Interviewer: The target is an archaeal AAA ATPase: MYRIKIERDELHSRLGGGFPEGSLVLIEGENGSGKSALTQRFAYGFLMNGHTVTIISTELTVRDFIKQMYSLNYPIASFLLHNRLVFVPVYPIIGNMRNRKDFLGRLMSSPSLFKTDIIIIDTLSSLVKASLNVESRSVQLLSFFKRLMALDRTIILNVEKGVMKEEILAPFRAAANVYLETSINKIGGMVNRIAFVRRYANAQGRVENTIAFRVEAGTGIILEIMAIS

The starting nanobody, numbered sequentially like the target, is: EVQLVESGGGVVQPGGSLRLSCAASGFTVSDYSMYWYRQAAGIERELIARIFDDGDEFYVDSVKGRFTISRDNSENTMYLQMNSLRAEDTGLYYCAKDPTSNLWSRKKIWGQGTLVTVSS

Backbone model:
């Protein structure tokens, strides 16, 4: 079990304490539904529990990532300095990926990125969409993730709804040991985010089916009581 | 060939102390992250302490302040000093090591385990 407990919230008690070692975690939701905030909270939780994390991000530069983690009160500077956290920014902000057609091949050939306990990809949909020959590369990528899982690495994949073809995404959903769907819920002018736990295999503790939350500067993830949906 | 051999387990009274040893061969203990895991009966192995290759240490809350992980490069051995032992510390203790150079083809390397029994 890779643990996500921190003192500031009870998210771990809603998710069986964390995620199984060697598992595939899929987080699917629309843009703005909280996928990145959840995985940033998970990453911080993993680090605080003595685990090591790689984040491959199509969404943030290094600078923006550090600023966002700090703004949520998830301080990670020492973890970066000591290589407990490896952050890999990709795509358009970096500009160093001139040949975007080869990116997935390069990624899978970079062993230093995958020596950590947990690998987070935010987002898989952006990585796959930019690839030449998406079908063949997606099969290769899933096979690569299964090899890492057999080595007790846990893979966490963010997927934006409507970006990947169903034929490409379905094998990843089928392989997932943990499947979360995130959505935005609007009630009475308030905006809440909801994580639906659609699958959780081999749970070591209580797993909630529905987790309502918001994201607040200075505090991070705040769990909320579902009043009305 | 990489091997890990634990020793130092035994029967001890509550409040007592034990020192576990993890003798390493085939690699240098200071070059890799190394771990202590504990397995109580009917429960999955759980990480309790980790020493990183740079010497930084991690402990789970249940052992923090009571257990100390260390290593001795001259003996090529990792240790777990366990003080103020409690009944819930009873279990099989494993040391482990991160994979060597081909992380994609190998899991953590595990020792055989050493039994610690805390009983009155």
């Amino acid at each position: 079990m890779y643990r996500i407990k921190i003192e500031r919230d009870e998210l771990h008690s809603r998710l069986g304490g964390g995620f199984p070692e060697g598992s595939l975690v899929l987080i699917e939701g629309e843009n703005g539904s909280g996928k990145s905030a959840l995985t940033q909270r998970f990453a911080y939780g993993f680090l605080m529990n003595g685990h090591t994390v790689t984040i491959i991000s199509t969404e943030l530069t290094v600078r923006d990532f550090i600023k966002q983690m700090y703004s949520l009160n998830y301080p990670i500077a020492s973890f970066l300095l000591h290589n407990r956290l490896v952050f890999v920014p990709v795509y358009p902000i970096i500009g160093n990926m001139r040949n975007r057609k080869d990116f997935l091949g390069r990624l899978m050939s970079s062993p230093s990125l995958f020596k950590t306990d947990i690998i987070i990809i935010d987002t898989l949909s952006s990585l796959v969409k930019a690839s030449l020959n998406v079908e063949s590369r997606s099969v290769q990528l899933l096979s690569f993730f299964k090899r890492l899982m057999a080595l007790d690495r846990t893979i966490i994949l963010n997927v934006e709804k409507g970006v990947m073809k169903e034929e490409i995404l379905a094998p990843f959903r089928a392989a997932a040991n943990v499947y979360l769907e995130t959505s935005i819920n609007k009630i009475g002018g308030m905006v809440n985010r909801i994580a639906f736990v659609r699958r959780y295999a081999n749970a070591q503790g209580r797993v909630e089916n529905t987790i309502a939350f918001r994201v607040e500067a200075g505090t991070g993830i705040i769990l909320e009581i579902m009043a009305i949906s | 060939e990489v091997q890990l051999v634990e020793s130092g387990g035994g029967v001890v009274q509550p409040g007592g102390s034990l020192r576990l040893s993890c003798a390493a061969s085939g690699f240098t203990v200071s070059d890799y992250s190394m771990y202590w895991y504990r397995q109580a009966a009917g429960i999955e192995r759980e990480l309790i302490a980790r020493i990183f290759d740079d010497g930084d240490e991690f402990y789970v809350d249940s052992v923090k302040g009571r257990f100390t992980i260390s290593r001795d490069n001259s003996e090529n051995t990792m240790y777990l000093q366990m003080n103020s032992l409690r009944a819930e510390d009873t279990g099989l203790y494993y040391c482990a090591k991160d994979p060597t150079s081909n992380l994609w083809s190998r899991k953590k390397i595990w020792g055989q385990g050493t039994l610690v029994t805390v009983s009155s």

Designer: All structures and binding outcomes here are predictions, with no measurements behind them.

Interviewer: What does the first trial, F52E/D54L/K107M, do?

Designer: It is predicted to destabilize the complex greatly. Originally, F52 and D54 in the binder's CDR2 loop hold target R84 by packing and a salt bridge, while K107 in CDR3 hydrogen-bonds to the backbone of target A150. The variant cannot be placed reliably, so its contacts are unknown.

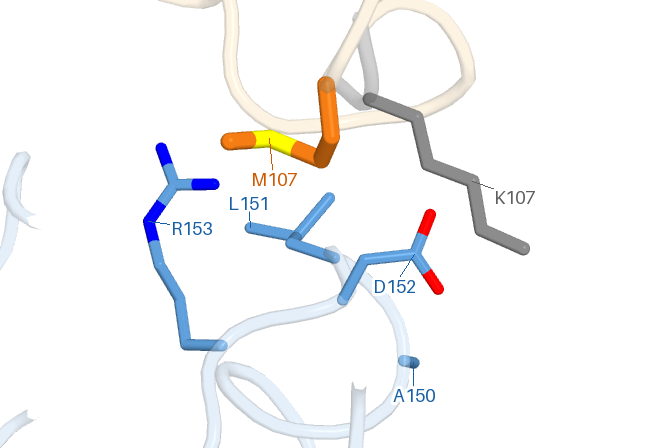
K107M overlaid on the earlier pose, with the old side chain gray, the new orange, and target A150, L151 and D152 blue. In every panel, a dashed line is a polar contact in that particular model; some don't hold up in repeat predictions, and the text doesn't count them.

Interviewer: And R50K/D56L/K107N, again from the start?

Designer: That is expected to reduce affinity. Lysine at CDR2 position 50 keeps arginine's hydrogen bond to the target's G50 backbone but loses its salt bridge with D117. Binder L56 trades a bridge with target R84 for contact with H82. The lost charge pairs may outweigh N107's new hydrogen bond to target D152.

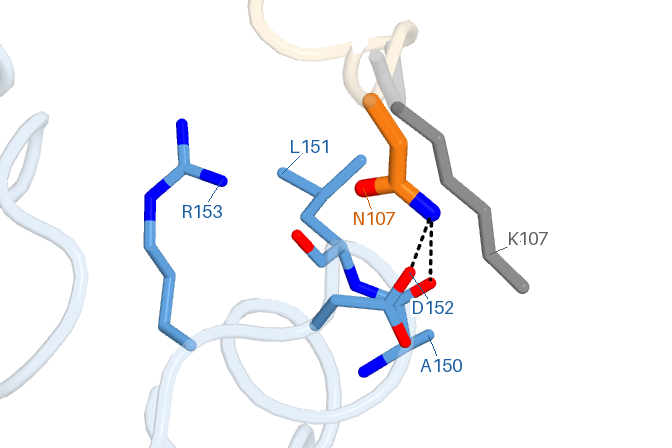
K107N beside target A150, L151 and D152.

Interviewer: How about R50K/F52M/S105D?

Designer: The combination is predicted to be very damaging, and no trustworthy pose emerges. It alters the binder's partners for target D117 and R84, plus a serine grazing target L151, so the cause cannot be singled out.

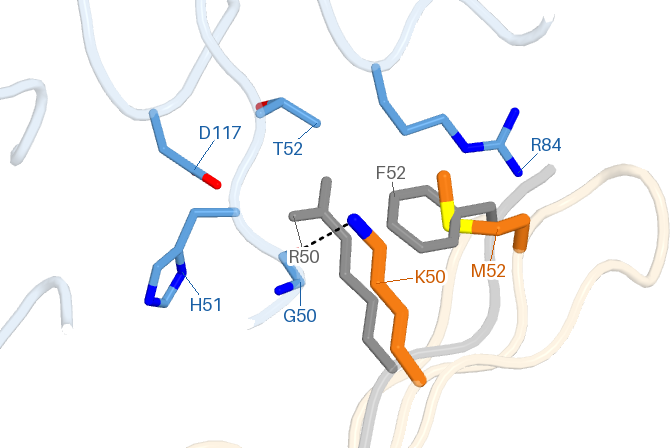
R50K/F52M near target G50, R84 and D117.

Interviewer: What comes of D56G/R106K/K107R?

Designer: The modelled interface improves greatly, and this becomes the working design. Binder R107 keeps the bond to target A150 and adds a salt bridge with D152, perhaps helped by arginine's broad charged tip. Position 106 still only brushes target L151. The gain comes despite losing binder D56's bridge to R84, K108's bridge to D117 and W104's contact with F144.

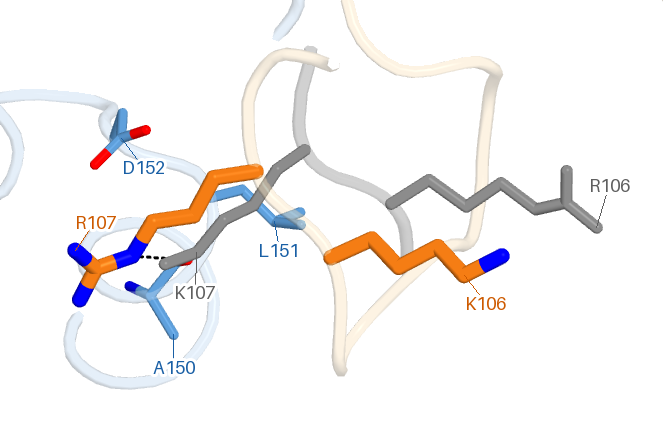
R106K/K107R beside target A150, L151 and D152.

Interviewer: From there, F52D/K108T?

Designer: Affinity is expected to fall sharply, with no dependable pose. Binder K108 was only skimming target Y2 and D152, so I suspect the loss of F52, whose ring lay against target R84. An opposite charge may be no substitute for that flat surface.

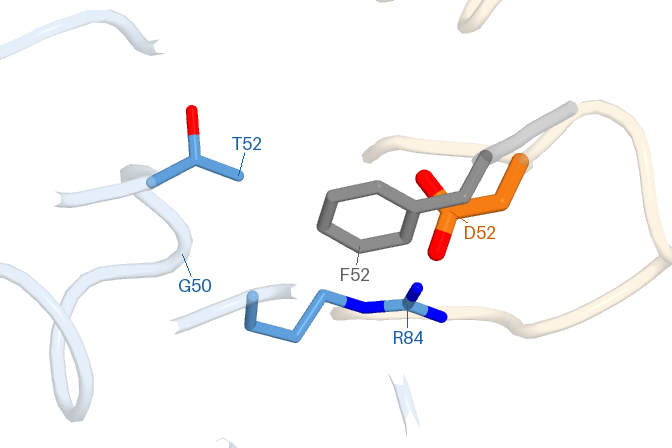
F52D overlaid on the earlier pose, near target G50, T52 and R84.

Interviewer: What about L103W/R107H in CDR3?

Designer: The pair is predicted to be tolerated, with no real change, so the working design stays. Where leucine grazed target L151, W103 lies against target S112 and K115, and its backbone bonds to R153. Binder H107 touches target L151 but gives up the links to A150 and D152. Gains and losses may cancel.

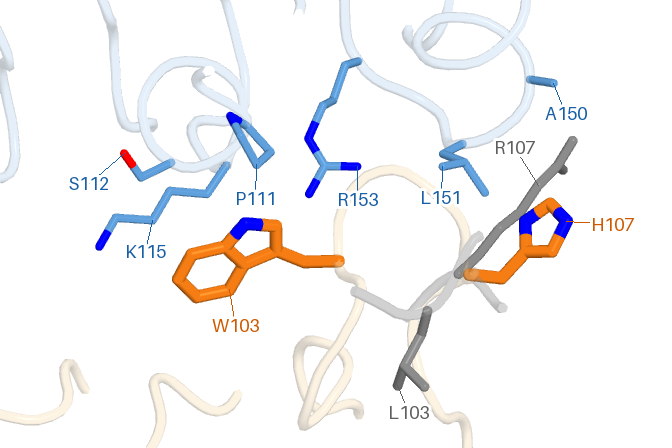
L103W/R107H near target S112, K115 and L151, with the old binder overlaid on the new pose.

Interviewer: And P99G/L103G, in the same loop?

Designer: This is predicted to stabilize the complex and is carried forward. Neither old side chain made much contact, nor do the glycines. Their neighbors gain: binder W104 reaches target F114 and forms a backbone hydrogen bond to R153, while binder K106 bonds to the target's K115 backbone. Added flexibility plausibly lets the loop settle.

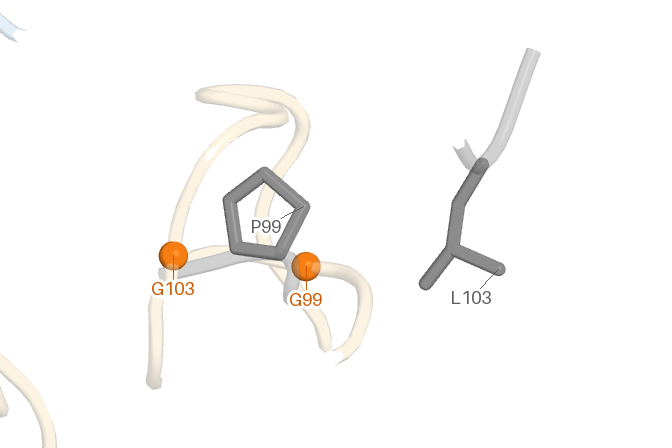
P99G/L103G, with the old binder overlaid on the new pose and no target residue close enough to draw.

Interviewer: How does Y35V/F52W/S105R fare?

Designer: The modelled interface deteriorates badly. In CDR1, V35 loses tyrosine's faint touch on target D117, while binder W52 still meets target R84. Binder R105, replacing a serine against target L151, bridges to D117 but sits near positively charged R153. The hydrogen bonds just gained by binder W104 and K106 vanish, suggesting a disturbed loop.

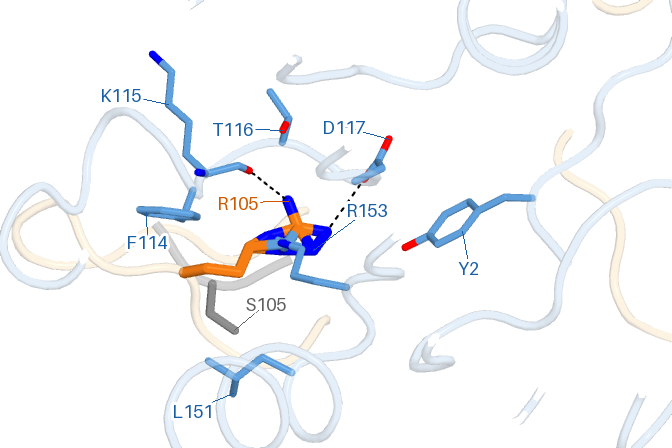
S105R near target K115, D117 and R153, with the old binder overlaid on the new pose.

Interviewer: What happens with F52N/F58N/K106F?

Designer: It is predicted to bind far more weakly, and its placement is uncertain. The binder loses rings that covered target T52, R84 and M48 through G50. Binder K106 had also become a hub, bridging to target D117 and bonding to the K115 and L151 backbones. Phenylalanine cannot supply its charge.

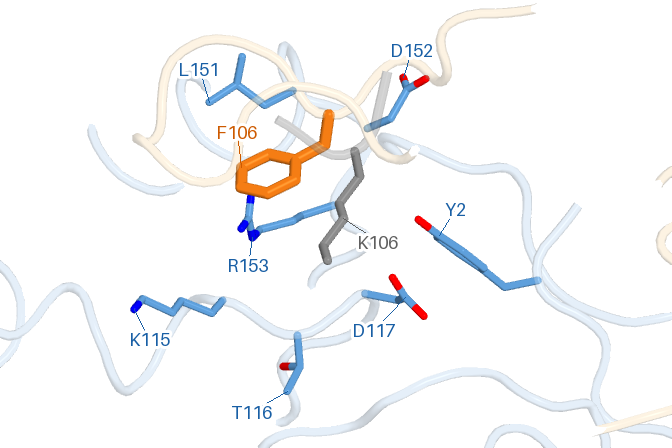
K106F overlaid on the earlier pose, near target K115, D117 and L151.

Interviewer: And R50S/R107H?

Designer: These replacements are expected to reduce affinity severely. Binder S50 loses arginine's links to target G50 and D117, while H107 swaps packing for a hydrogen bond to target D152. The binder shifts, gaining hydrogen bonds elsewhere but losing D54's bridge to target R84 and F58's contact with N49 and G50. Since H107 appeared in a tolerated pair, R50S is the likelier cause.

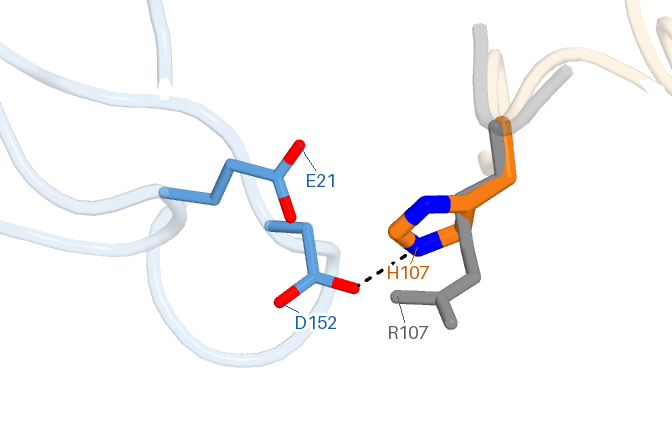
R107H near target E21 and D152, with the old binder overlaid on the new pose.

Interviewer: What does D53T/N102D/S105D bring?

Designer: It is predicted to be advantageous and becomes the working design. Binder position 102, previously without a steady partner, now forms a salt bridge with target K115. Binder D105 rests against target L151 as serine did, and position 53 stays unengaged. The new charge pair is a plausible reason, though no variant isolates it.

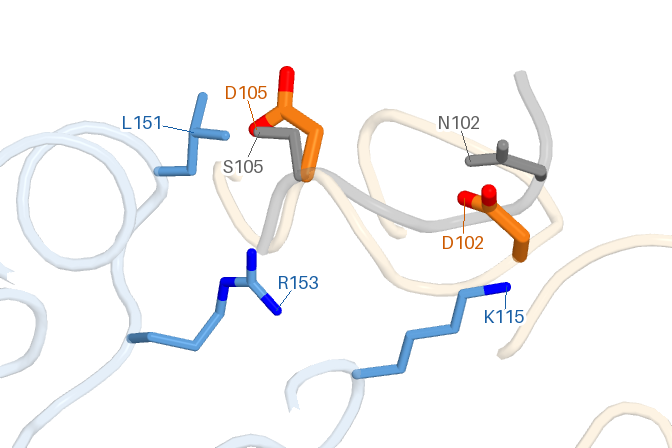
N102D/S105D beside target K115, L151 and R153.

Interviewer: Then R50N/D102E/G103D?

Designer: That set is predicted to destabilize the complex markedly. Binder N50 only grazes target G50 and has no bridge to D117. Binder E102 keeps its charge yet loses target K115, which D103 touches without bridging. Placement of a charge seems to matter as much as its sign.

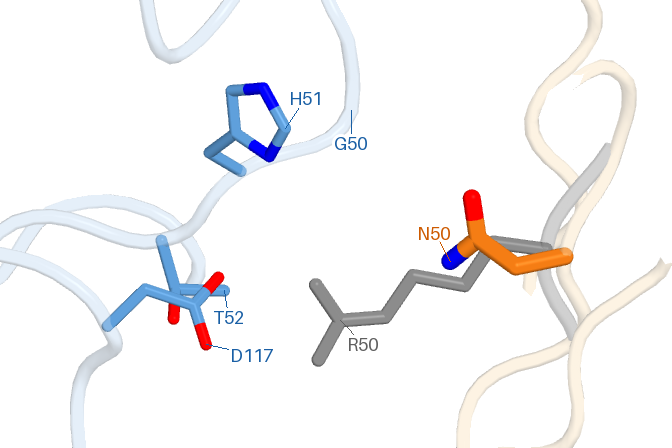
R50N near target G50, T52 and D117.

Interviewer: What about F58L/K106Y/R107K?

Designer: Much weaker binding is predicted, without a credible pose. Tyrosine cannot reproduce binder K106's salt bridge to target D117. The binder also changes F58, which lay over target N49 and G50, and R107, which lay along L151 and D152, so any of these could contribute.

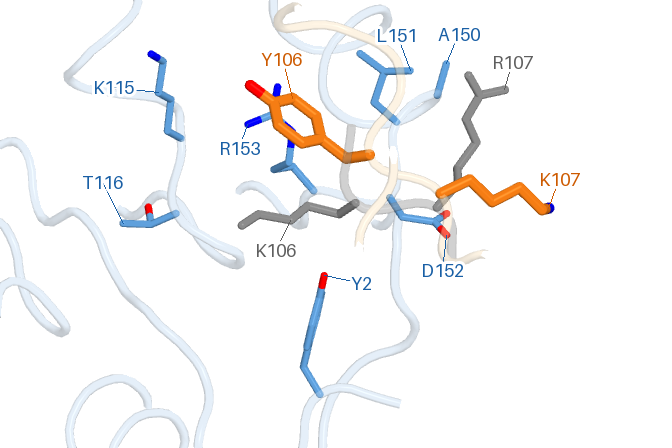
K106Y/R107K overlaid on the earlier pose, near target K115, L151 and D152.

Interviewer: And S33D/E57T/G99A?

Designer: The modelled interface is about as good as before, and the working design stands. None of these binder positions holds the target steadily, before or after. Binder G103 gains a backbone hydrogen bond to target R153, possibly offsetting D102's lost bridge to target K115.

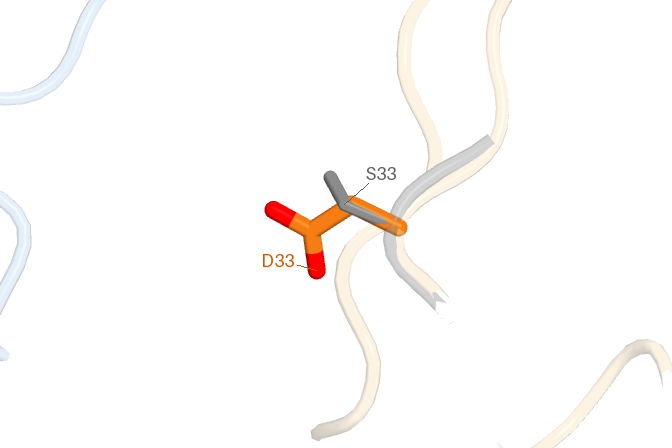
S33D, with no target residue close enough to draw.

Interviewer: How does G103Q/D105Y turn out?

Designer: It is predicted to be damaging. Binder Y105 extends beyond target L151 to F144 and L148, while Q103 merely brushes target K115. But the pose moves, and binder W104 loses target F114, L148 and its bond to R153. Tyrosine may compete with tryptophan for this hydrophobic patch, and new hydrogen bonds elsewhere apparently fail to compensate.

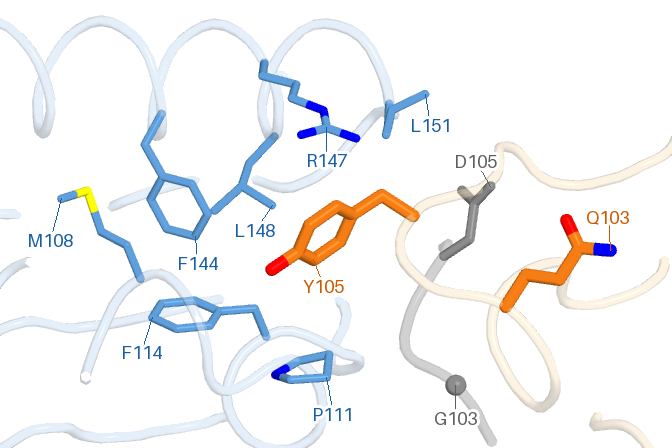
G103Q/D105Y near target F144, L148 and L151, with the old binder overlaid on the new pose.

Interviewer: What of R50K/F52M/D54G in CDR2?

Designer: The modelled interface deteriorates. Binder M52 and G54 let go of target R84, and K50 sits near that like charge, no longer bridging to target D117. Binder D102 loses its salt bridge too. The framework picks up some packing, seemingly too little to cover these losses.

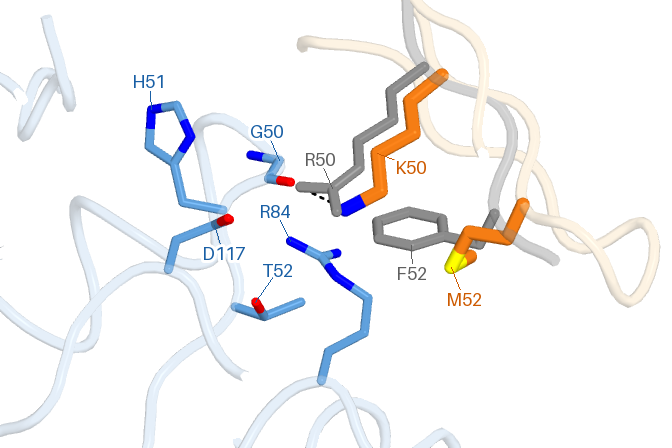
R50K/F52M beside target G50, R84 and D117.

Interviewer: And F52T/F58Y/D102L?

Designer: This is expected to reduce affinity substantially. It removes the binder's ring against target R84 and its charge partner for K115, and adds a hydroxyl to the ring over target N49 and G50. The pose is too uncertain to show which matters most.

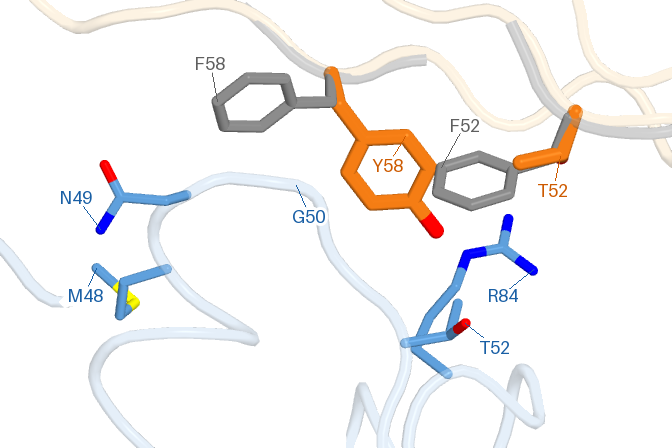
F52T/F58Y overlaid on the earlier pose, near target N49, G50 and R84.

Interviewer: Which design comes out best overall?

Designer: The one carrying D53T/D56G/P99G/N102D/L103G/S105D/R106K/K107R. It is predicted to bind far more tightly than the start, with a confidently modelled interface.

Its sequence is: EVQLVESGGGVVQPGGSLRLSCAASGFTVSDYSMYWYRQAAGIERELIARIFTDGGEFYVDSVKGRFTISRDNSENTMYLQMNSLRAEDTGLYYCAKDGTSDGWDKRKIWGQGTLVTVSS

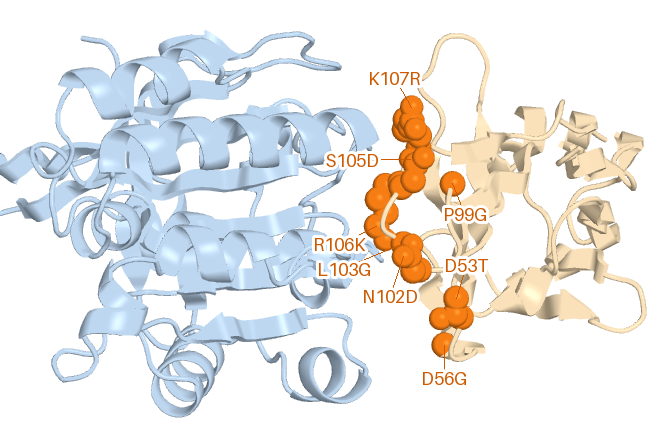
The final complex, with the target pale blue, the binder pale orange and side chains that differ from the start as orange spheres.

Interviewer: So what does this target want from a binder?

Designer: In CDR2, the predictions favor arginine at 50 for target G50 and D117, phenylalanine at 52 and aspartate at 54 for target R84, and phenylalanine at 58 over target N49 and G50.

In CDR3, they favor aspartate at 102 for target K115, lysine at 106 for target D117 and nearby backbone, and arginine at 107 along target L151 and D152, although histidine there can be tolerated. Binder W104, never itself replaced, covers target P111, F114 and L148, perhaps helped by small residues at 99 and 103.

They argue against replacing those CDR2 anchors, putting bulky side chains at 105 or placing aromatics at 106. Because the replacements came in groups, each single-position preference remains an inference.